Scientist: The target is a bacterial protein with a FeoA-like domain, a family associated with ferrous iron transport.

Its sequence is: MQMTMDELTVGQKGAVKAINAPKQLKRRLMDMGFTKGVGVEVVKMAPMGDPMEVSLRGYHLCLRKAEARAIELR

The starting nanobody is: QLQLVESGGGLVQAGGSMRLSCAASGSFSGDISGWHRQAPGKQRELVAAINRRGTFYDDSVKGRFTISRDNTKNTVYLQMNSLKVEDTAVYYCARFGNMVSGGSYWGQGTQVTVSS

Modelled complex:
Amino acid sequence: MQMTMDELTVGQKGAVKAINAPKQLKRRLMDMGFTKGVGVEVVKMAPMGDPMEVSLRGYHLCLRKAEARAIELR
Amino acid sequence: QLQLVESGGGLVQAGGSMRLSCAASGSFSGDISGWHRQAPGKQRELVAAINRRGTFYDDSVKGRFTISRDNTKNTVYLQMNSLKVEDTAVYYCARFGNMVSGGSYWGQGTQVTVSS
Repeated sequence: MQMTMDELTVGQKGAVKAINAPKQLKRRLMDMGFTKGVGVEVVKMAPMGDPMEVSLRGYHLCLRKAEARAIELR
Repeated sequence: QLQLVESGGGLVQAGGSMRLSCAASGSFSGDISGWHRQAPGKQRELVAAINRRGTFYDDSVKGRFTISRDNTKNTVYLQMNSLKVEDTAVYYCARFGNMVSGGSYWGQGTQVTVSS
């Protein structure tokens, strides 16, 4: 089984292995900094688990659960 | 609709400094500002980003480049010090929403050329 970013909980960290998404979503995620080897951390999560706030080496952005599922971790 | 205009690019000698500016006009509720670059024959890469919660720098520019934001002028800057020939690229500023599904806006790009 491969682990994806939507499976992390607050305070857990990972490193990006791959992005498994259609071309447009993949491009958008890469443009926002989700590239191979980048460290990521879940900073905050909405009460229903969607969206999640994540950190990419110190700056934060929000992911929908479906978008986080596209991000495969090492 | 948001429009972004880069300025400040040009030719500079290796070891030199340059400051890029990105002025925004129009309205956009996104809070992520970034600088990307594309060297000839390469894919566009994120160089630096800033929002209310912090900053990001690519390892290749860390310690040499500084991103900053002036909210009163709706302008984002990239201060580039100790420039190297490999920093030669077209530099694009960008604005994103903090949700991936949010809008994104890009400037037209400004050429930075570092001569040895």

What is the site like?

Colleague: The target offers hydrophobic L29, M32, L61 and L63, a strand carrying Y59 and C62, and charged residues including R28, D31, R57 and E67. Every structure and outcome here is computed, and nothing is measured. Numbering is sequential along each chain, with no antibody scheme.

Scientist: The first candidate is N98→G/M99→S, in the binder's CDR3 loop. N98 shares a backbone hydrogen bond with target C62, and M99 touches target P51, C62 and R64. What happens to binding?

Colleague: Predicted binding becomes weaker, so the starting design stays. No reliable pose emerges, and neither mutation can be blamed separately.

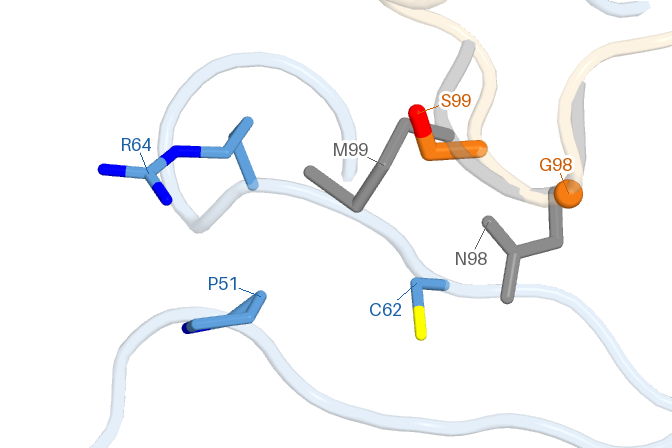
N98→G/M99→S is shown with old side chains gray, new ones orange, and target P51, C62 and R64 blue. Dashes in these pictures mark polar contacts in a single prediction; only those that persist from model to model count as bonds in the text.

Scientist: Does N51→S/F56→N/N98→G give the target a stronger partner? In CDR2, N51 touches target Y59 and hydrogen-bonds to H60's backbone, while F56 lies against target R57 and Y59.

Colleague: Yes, a stronger predicted partner, now the best design so far. The pose shifts: S51 grazes the target, N56 touches target R57, and G98 keeps the backbone bond. Binder D59 loses its salt bridge to R57, which binder L46 now touches. Binder V100 gains contact with target L61 and a backbone bond to C62. That added strand pairing may help, but no single mutation earns the credit.

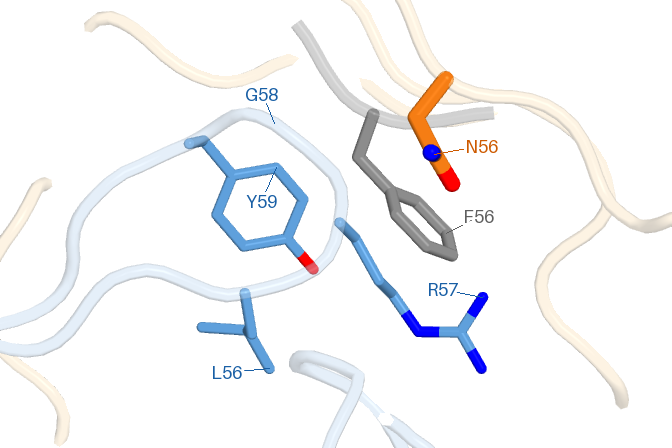
F56→N appears beside target L56, R57, G58 and Y59.

Scientist: Building on that, what's the verdict on S51→D/G103→Y? S51 brushes target G58 and Y59, and G103 brushes target R28 and M32.

Colleague: Unfavourable, with much weaker predicted binding and no dependable pose. Added charge or bulk could be responsible.

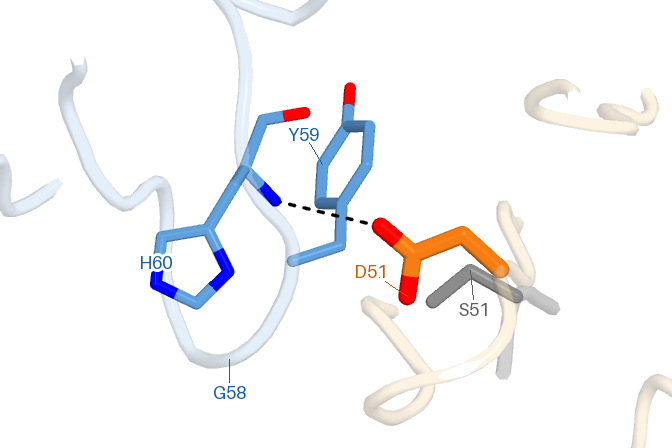
S51→D is drawn with target G58, Y59 and H60.

Scientist: What does N56→R/F96→L do? N56 contacts target R57, and F96 in CDR3 rests on target M32, Y59 and L61.

Colleague: Modelled binding becomes far weaker, and the pose is uncertain. Repulsion between the new arginine and target R57 is plausible, though the mutations aren't separated here.

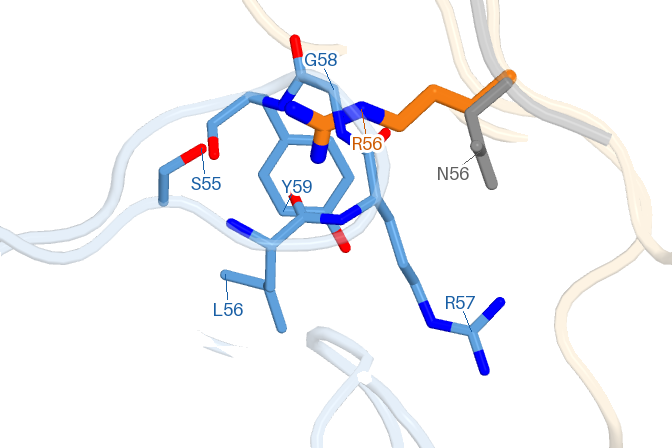
N56→R is overlaid on the earlier pose, with target S55 through Y59.

Scientist: Does A49→S/S101→R make a stronger partner? A49 sits against target Y59, and S101 skims target R28 and E67.

Colleague: No, a weaker one is predicted. S49 adds a hydrogen bond to target R57's backbone, but V100 loses target L61. R101 meets target E67 and R64, whose positive charge may repel it.

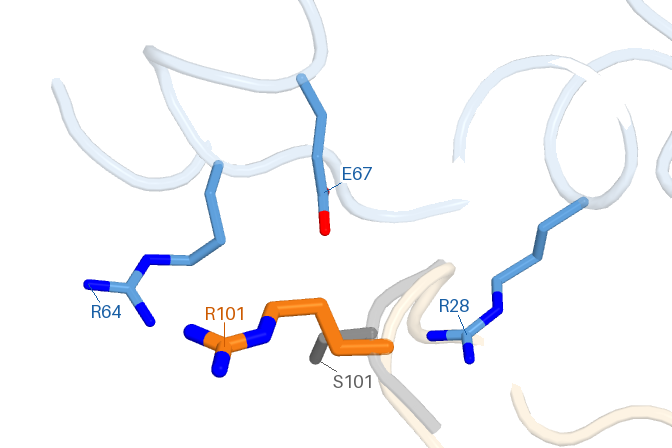
S101→R appears with target R28, R64 and E67.

Scientist: What's the verdict on G97→S, where the glycine only grazes target L61?

Colleague: Neutral. Predicted binding is about unchanged, so it isn't kept. Serine is similarly peripheral, which may explain this, although binder L46 gains contact with target Y59.

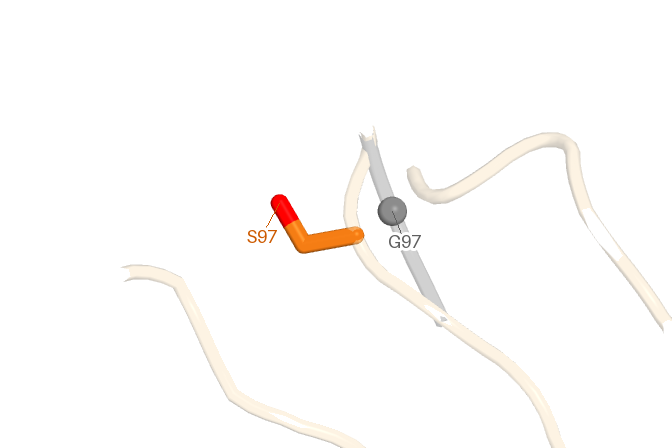
G97→S is shown with no target residue near enough to draw.

Scientist: G98 bonds to target C62 through its backbone. What follows from G98→V?

Colleague: Essentially no change in computed binding, and glycine stays. Valine keeps the bond, which needs no particular side chain.

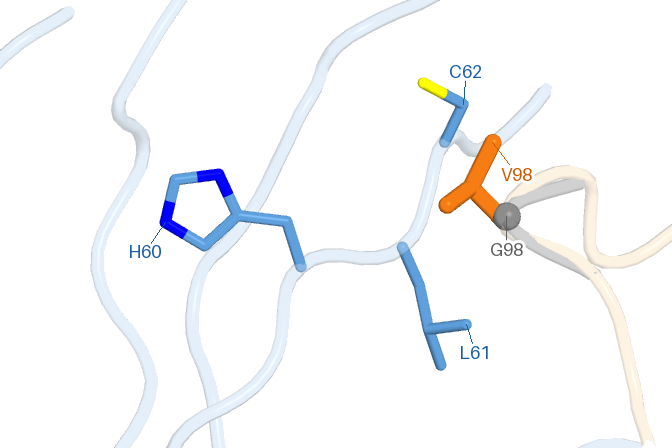
G98→V sits beside target H60, L61 and C62.

Scientist: Would F96→D, replacing the ring against target M32, Y59 and L61, give a stronger partner?

Colleague: No, a far weaker one is expected, with no trustworthy pose. Burying a carboxylate against that greasy patch is probably costly.

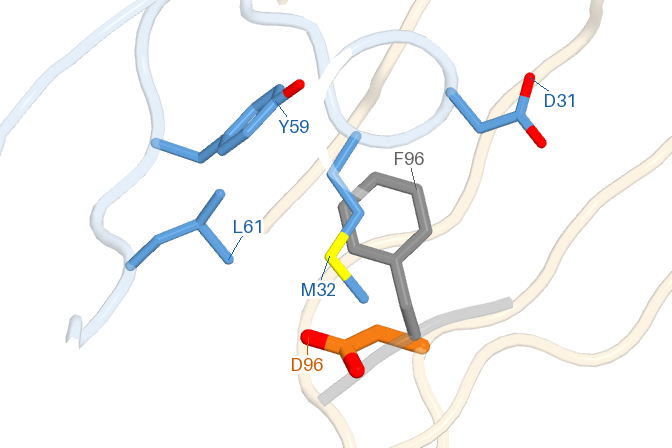
F96→D is overlaid on the earlier pose, with target D31, M32, Y59 and L61.

Scientist: And the verdict on V100→L? The valine nestles among target R28, L29, M32, L61, L63 and E67, and bonds to C62's backbone.

Colleague: Unfavourable, with much weaker modelled binding. Leucine keeps all those contacts, so they don't explain the loss. Perhaps it fits the space poorly.

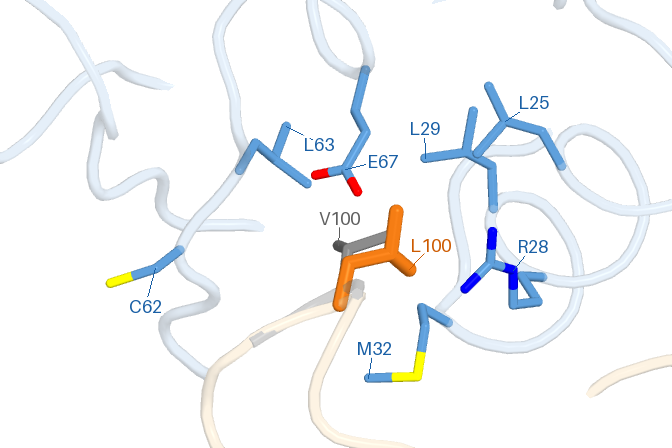
V100→L is shown among target L25, R28, L29, M32, C62, L63 and E67.

Scientist: What consequence does V100→Q have in that same pocket?

Colleague: Predicted binding becomes far weaker, without a settled pose. A longer, polar side chain likely suits this largely hydrophobic spot badly.

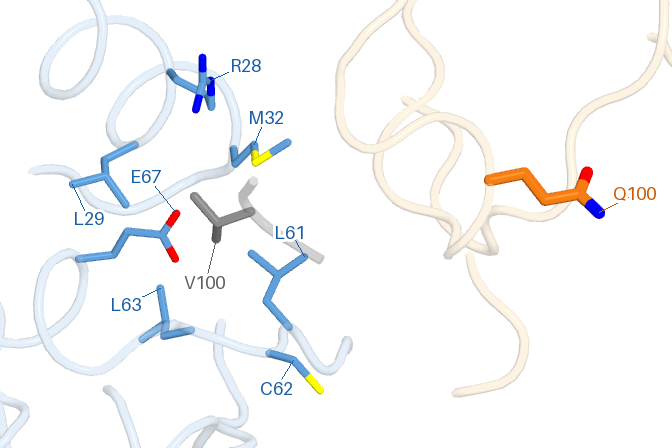
V100→Q is overlaid on the earlier pose, near target L29, M32, L61 and L63.

Scientist: S51 lightly touches target G58 and Y59. Does restoring asparagine with S51→N make a stronger partner?

Colleague: No, a much weaker predicted one, with uncertain placement. Asparagine fits the starting design, so the shifted pose may leave less room. That could also apply to aspartate.

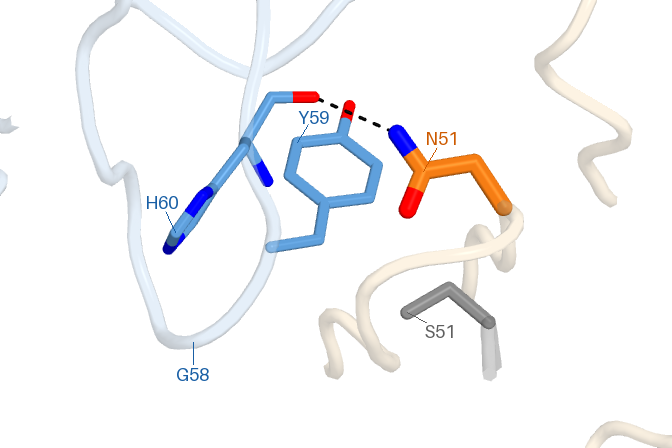
S51→N appears beside target G58, Y59 and H60.

Scientist: What's the verdict on G97→S/M99→S? G97 skims target L61, and M99 contacts target C62.

Colleague: Favourable: predicted binding improves, making this the best design so far. S97 brushes target M32 and L61, S99 retains C62, and V100 loses L61. Since G97→S alone is neutral, M99→S seems to help, at least alongside it. The contacts don't show why.

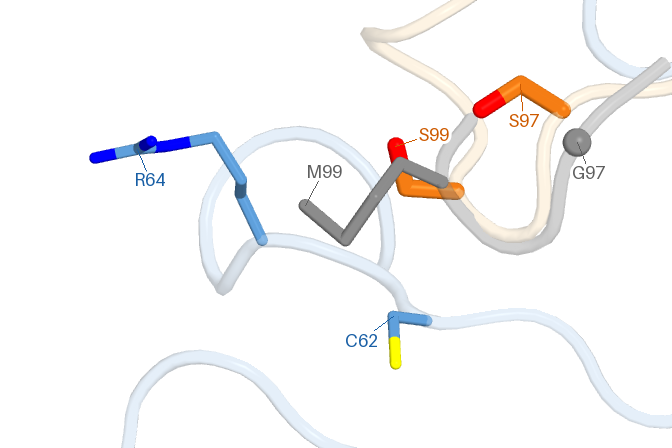
G97→S/M99→S is drawn with target C62 and R64.

Scientist: In that design, F96 rests only on target M32. What does F96→L do alone?

Colleague: Computed binding becomes stronger, and the mutation is carried forward. L96 reaches target M32 and Y59, and N56 gains target G58, although binder H36 loses its hydrogen bond to target D31. Leucine may fit the patch better while staying hydrophobic.

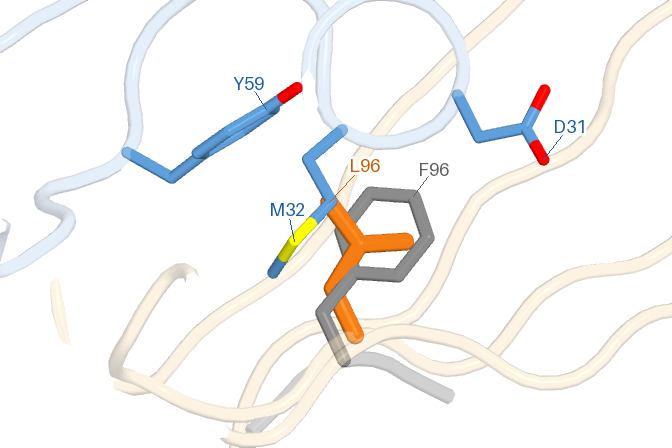
F96→L appears with target D31, M32 and Y59.

Scientist: Does N56→Y/S99→L give a stronger partner than that? N56 touches target R57 and G58, and S99 touches target C62.

Colleague: No, a far weaker one is predicted. Y56 touches and hydrogen-bonds to R57, and L99 keeps C62. The contacts hardly explain so large a drop, though extra bulk might.

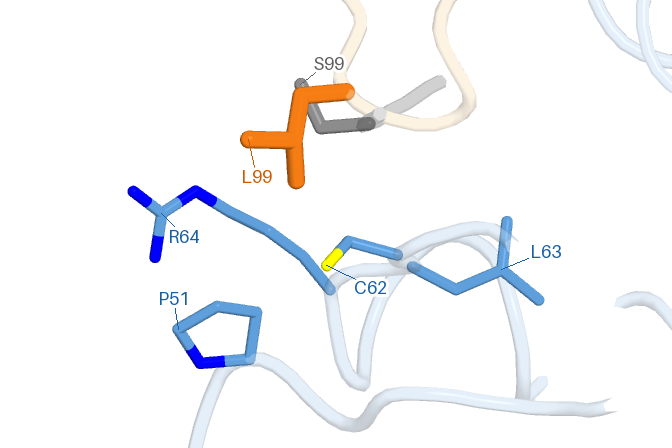
S99→L is shown with target P51, C62, L63 and R64, the old binder overlaid on the new pose.

Scientist: What's the verdict on S101→R alone, where serine grazes target R28 and E67?

Colleague: Unfavourable, with much weaker expected binding. R101 presses against target R64. N56 loses target G58, S99 loses target C62, and V100's backbone bond disappears. Charge repulsion probably disturbs the strand pairing.

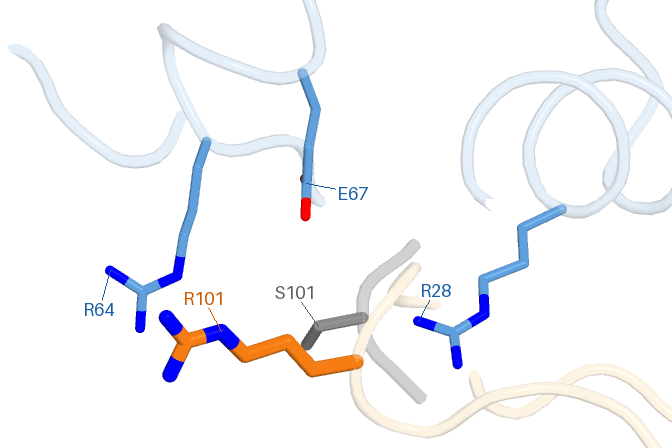
S101→R is drawn beside target R28, R64 and E67.

Scientist: What comes of N56→S/L96→T/V100→A? N56 contacts target R57 and G58, L96 contacts target M32 and Y59, and V100 contacts target L29, L63 and E67.

Colleague: Modelled binding becomes far weaker. Hydrogen bonds appear to target R57, R28 and E67, but T96 loses Y59 and A100 loses valine's packing. Binder R53's salt bridge to target E53 also goes. The new bonds apparently can't make up for these losses.

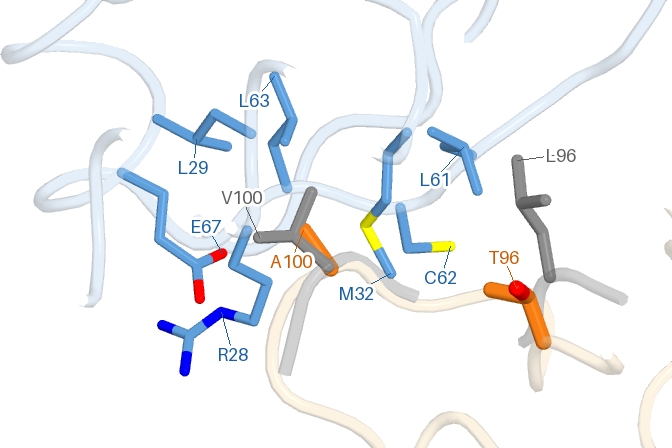
L96→T/V100→A is shown with target R28, L29, M32, L61, C62, L63 and E67.

Scientist: I32 in CDR1 leans on target Y59. Does I32→M make a stronger partner?

Colleague: No, a much weaker predicted one, with no convincing pose. Flexible methionine may support the ring less well than branched isoleucine.

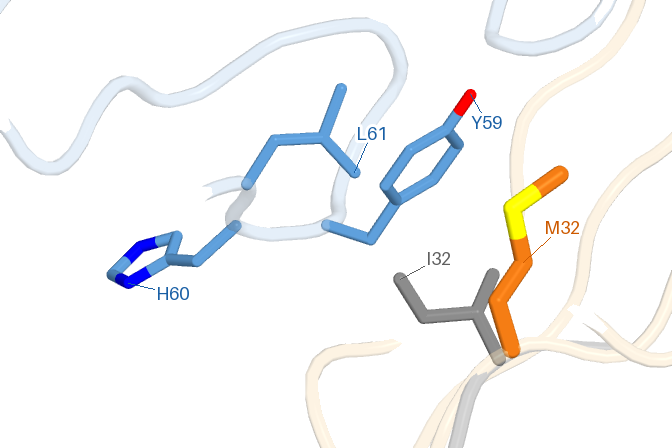
I32→M appears beside target Y59, H60 and L61.

Scientist: Which design is best overall?

Colleague: The one carrying N51→S/F56→N/F96→L/G97→S/N98→G/M99→S. Its predicted binding is far better than the start's, and its interface is modelled with confidence.

Its sequence is: QLQLVESGGGLVQAGGSMRLSCAASGSFSGDISGWHRQAPGKQRELVAAISRRGTNYDDSVKGRFTISRDNTKNTVYLQMNSLKVEDTAVYYCARLSGSVSGGSYWGQGTQVTVSS

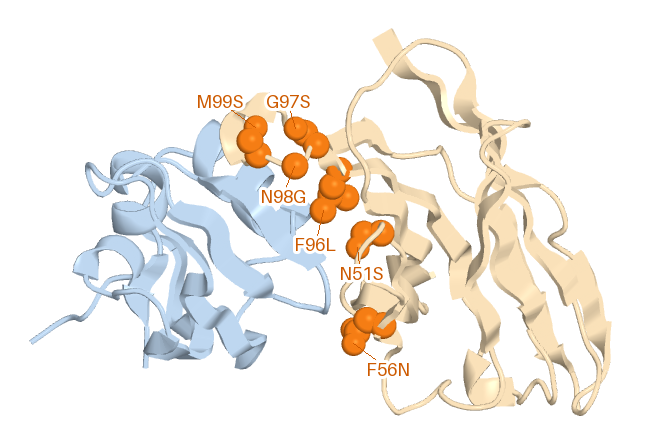
The final complex shows the target pale blue, the binder pale orange, and side chains that differ from the start as orange spheres.

Scientist: So what does this target want from a binder?

Colleague: The predictions favour backbone pairing from binder positions 98 and 100 to target C62, supported by well-sized hydrophobic side chains: valine at 100 against target L29 and L63, leucine at 96 against target M32 and Y59, and I32 and A49 against that same tyrosine. Around these, binder R44 and R53 form salt bridges with target D31 and E53, while binder L46 and N56 meet target R57.

In this pose, they also favour serine at 51 and 99, and tolerate glycine or valine at 98. They disfavour arginine at 101 near target R64, aspartate at 96, leucine or glutamine at 100, asparagine at 51 and methionine at 32. Context matters too, since N98→G, M99→S and F96→L each appear in both weaker and stronger predicted partners.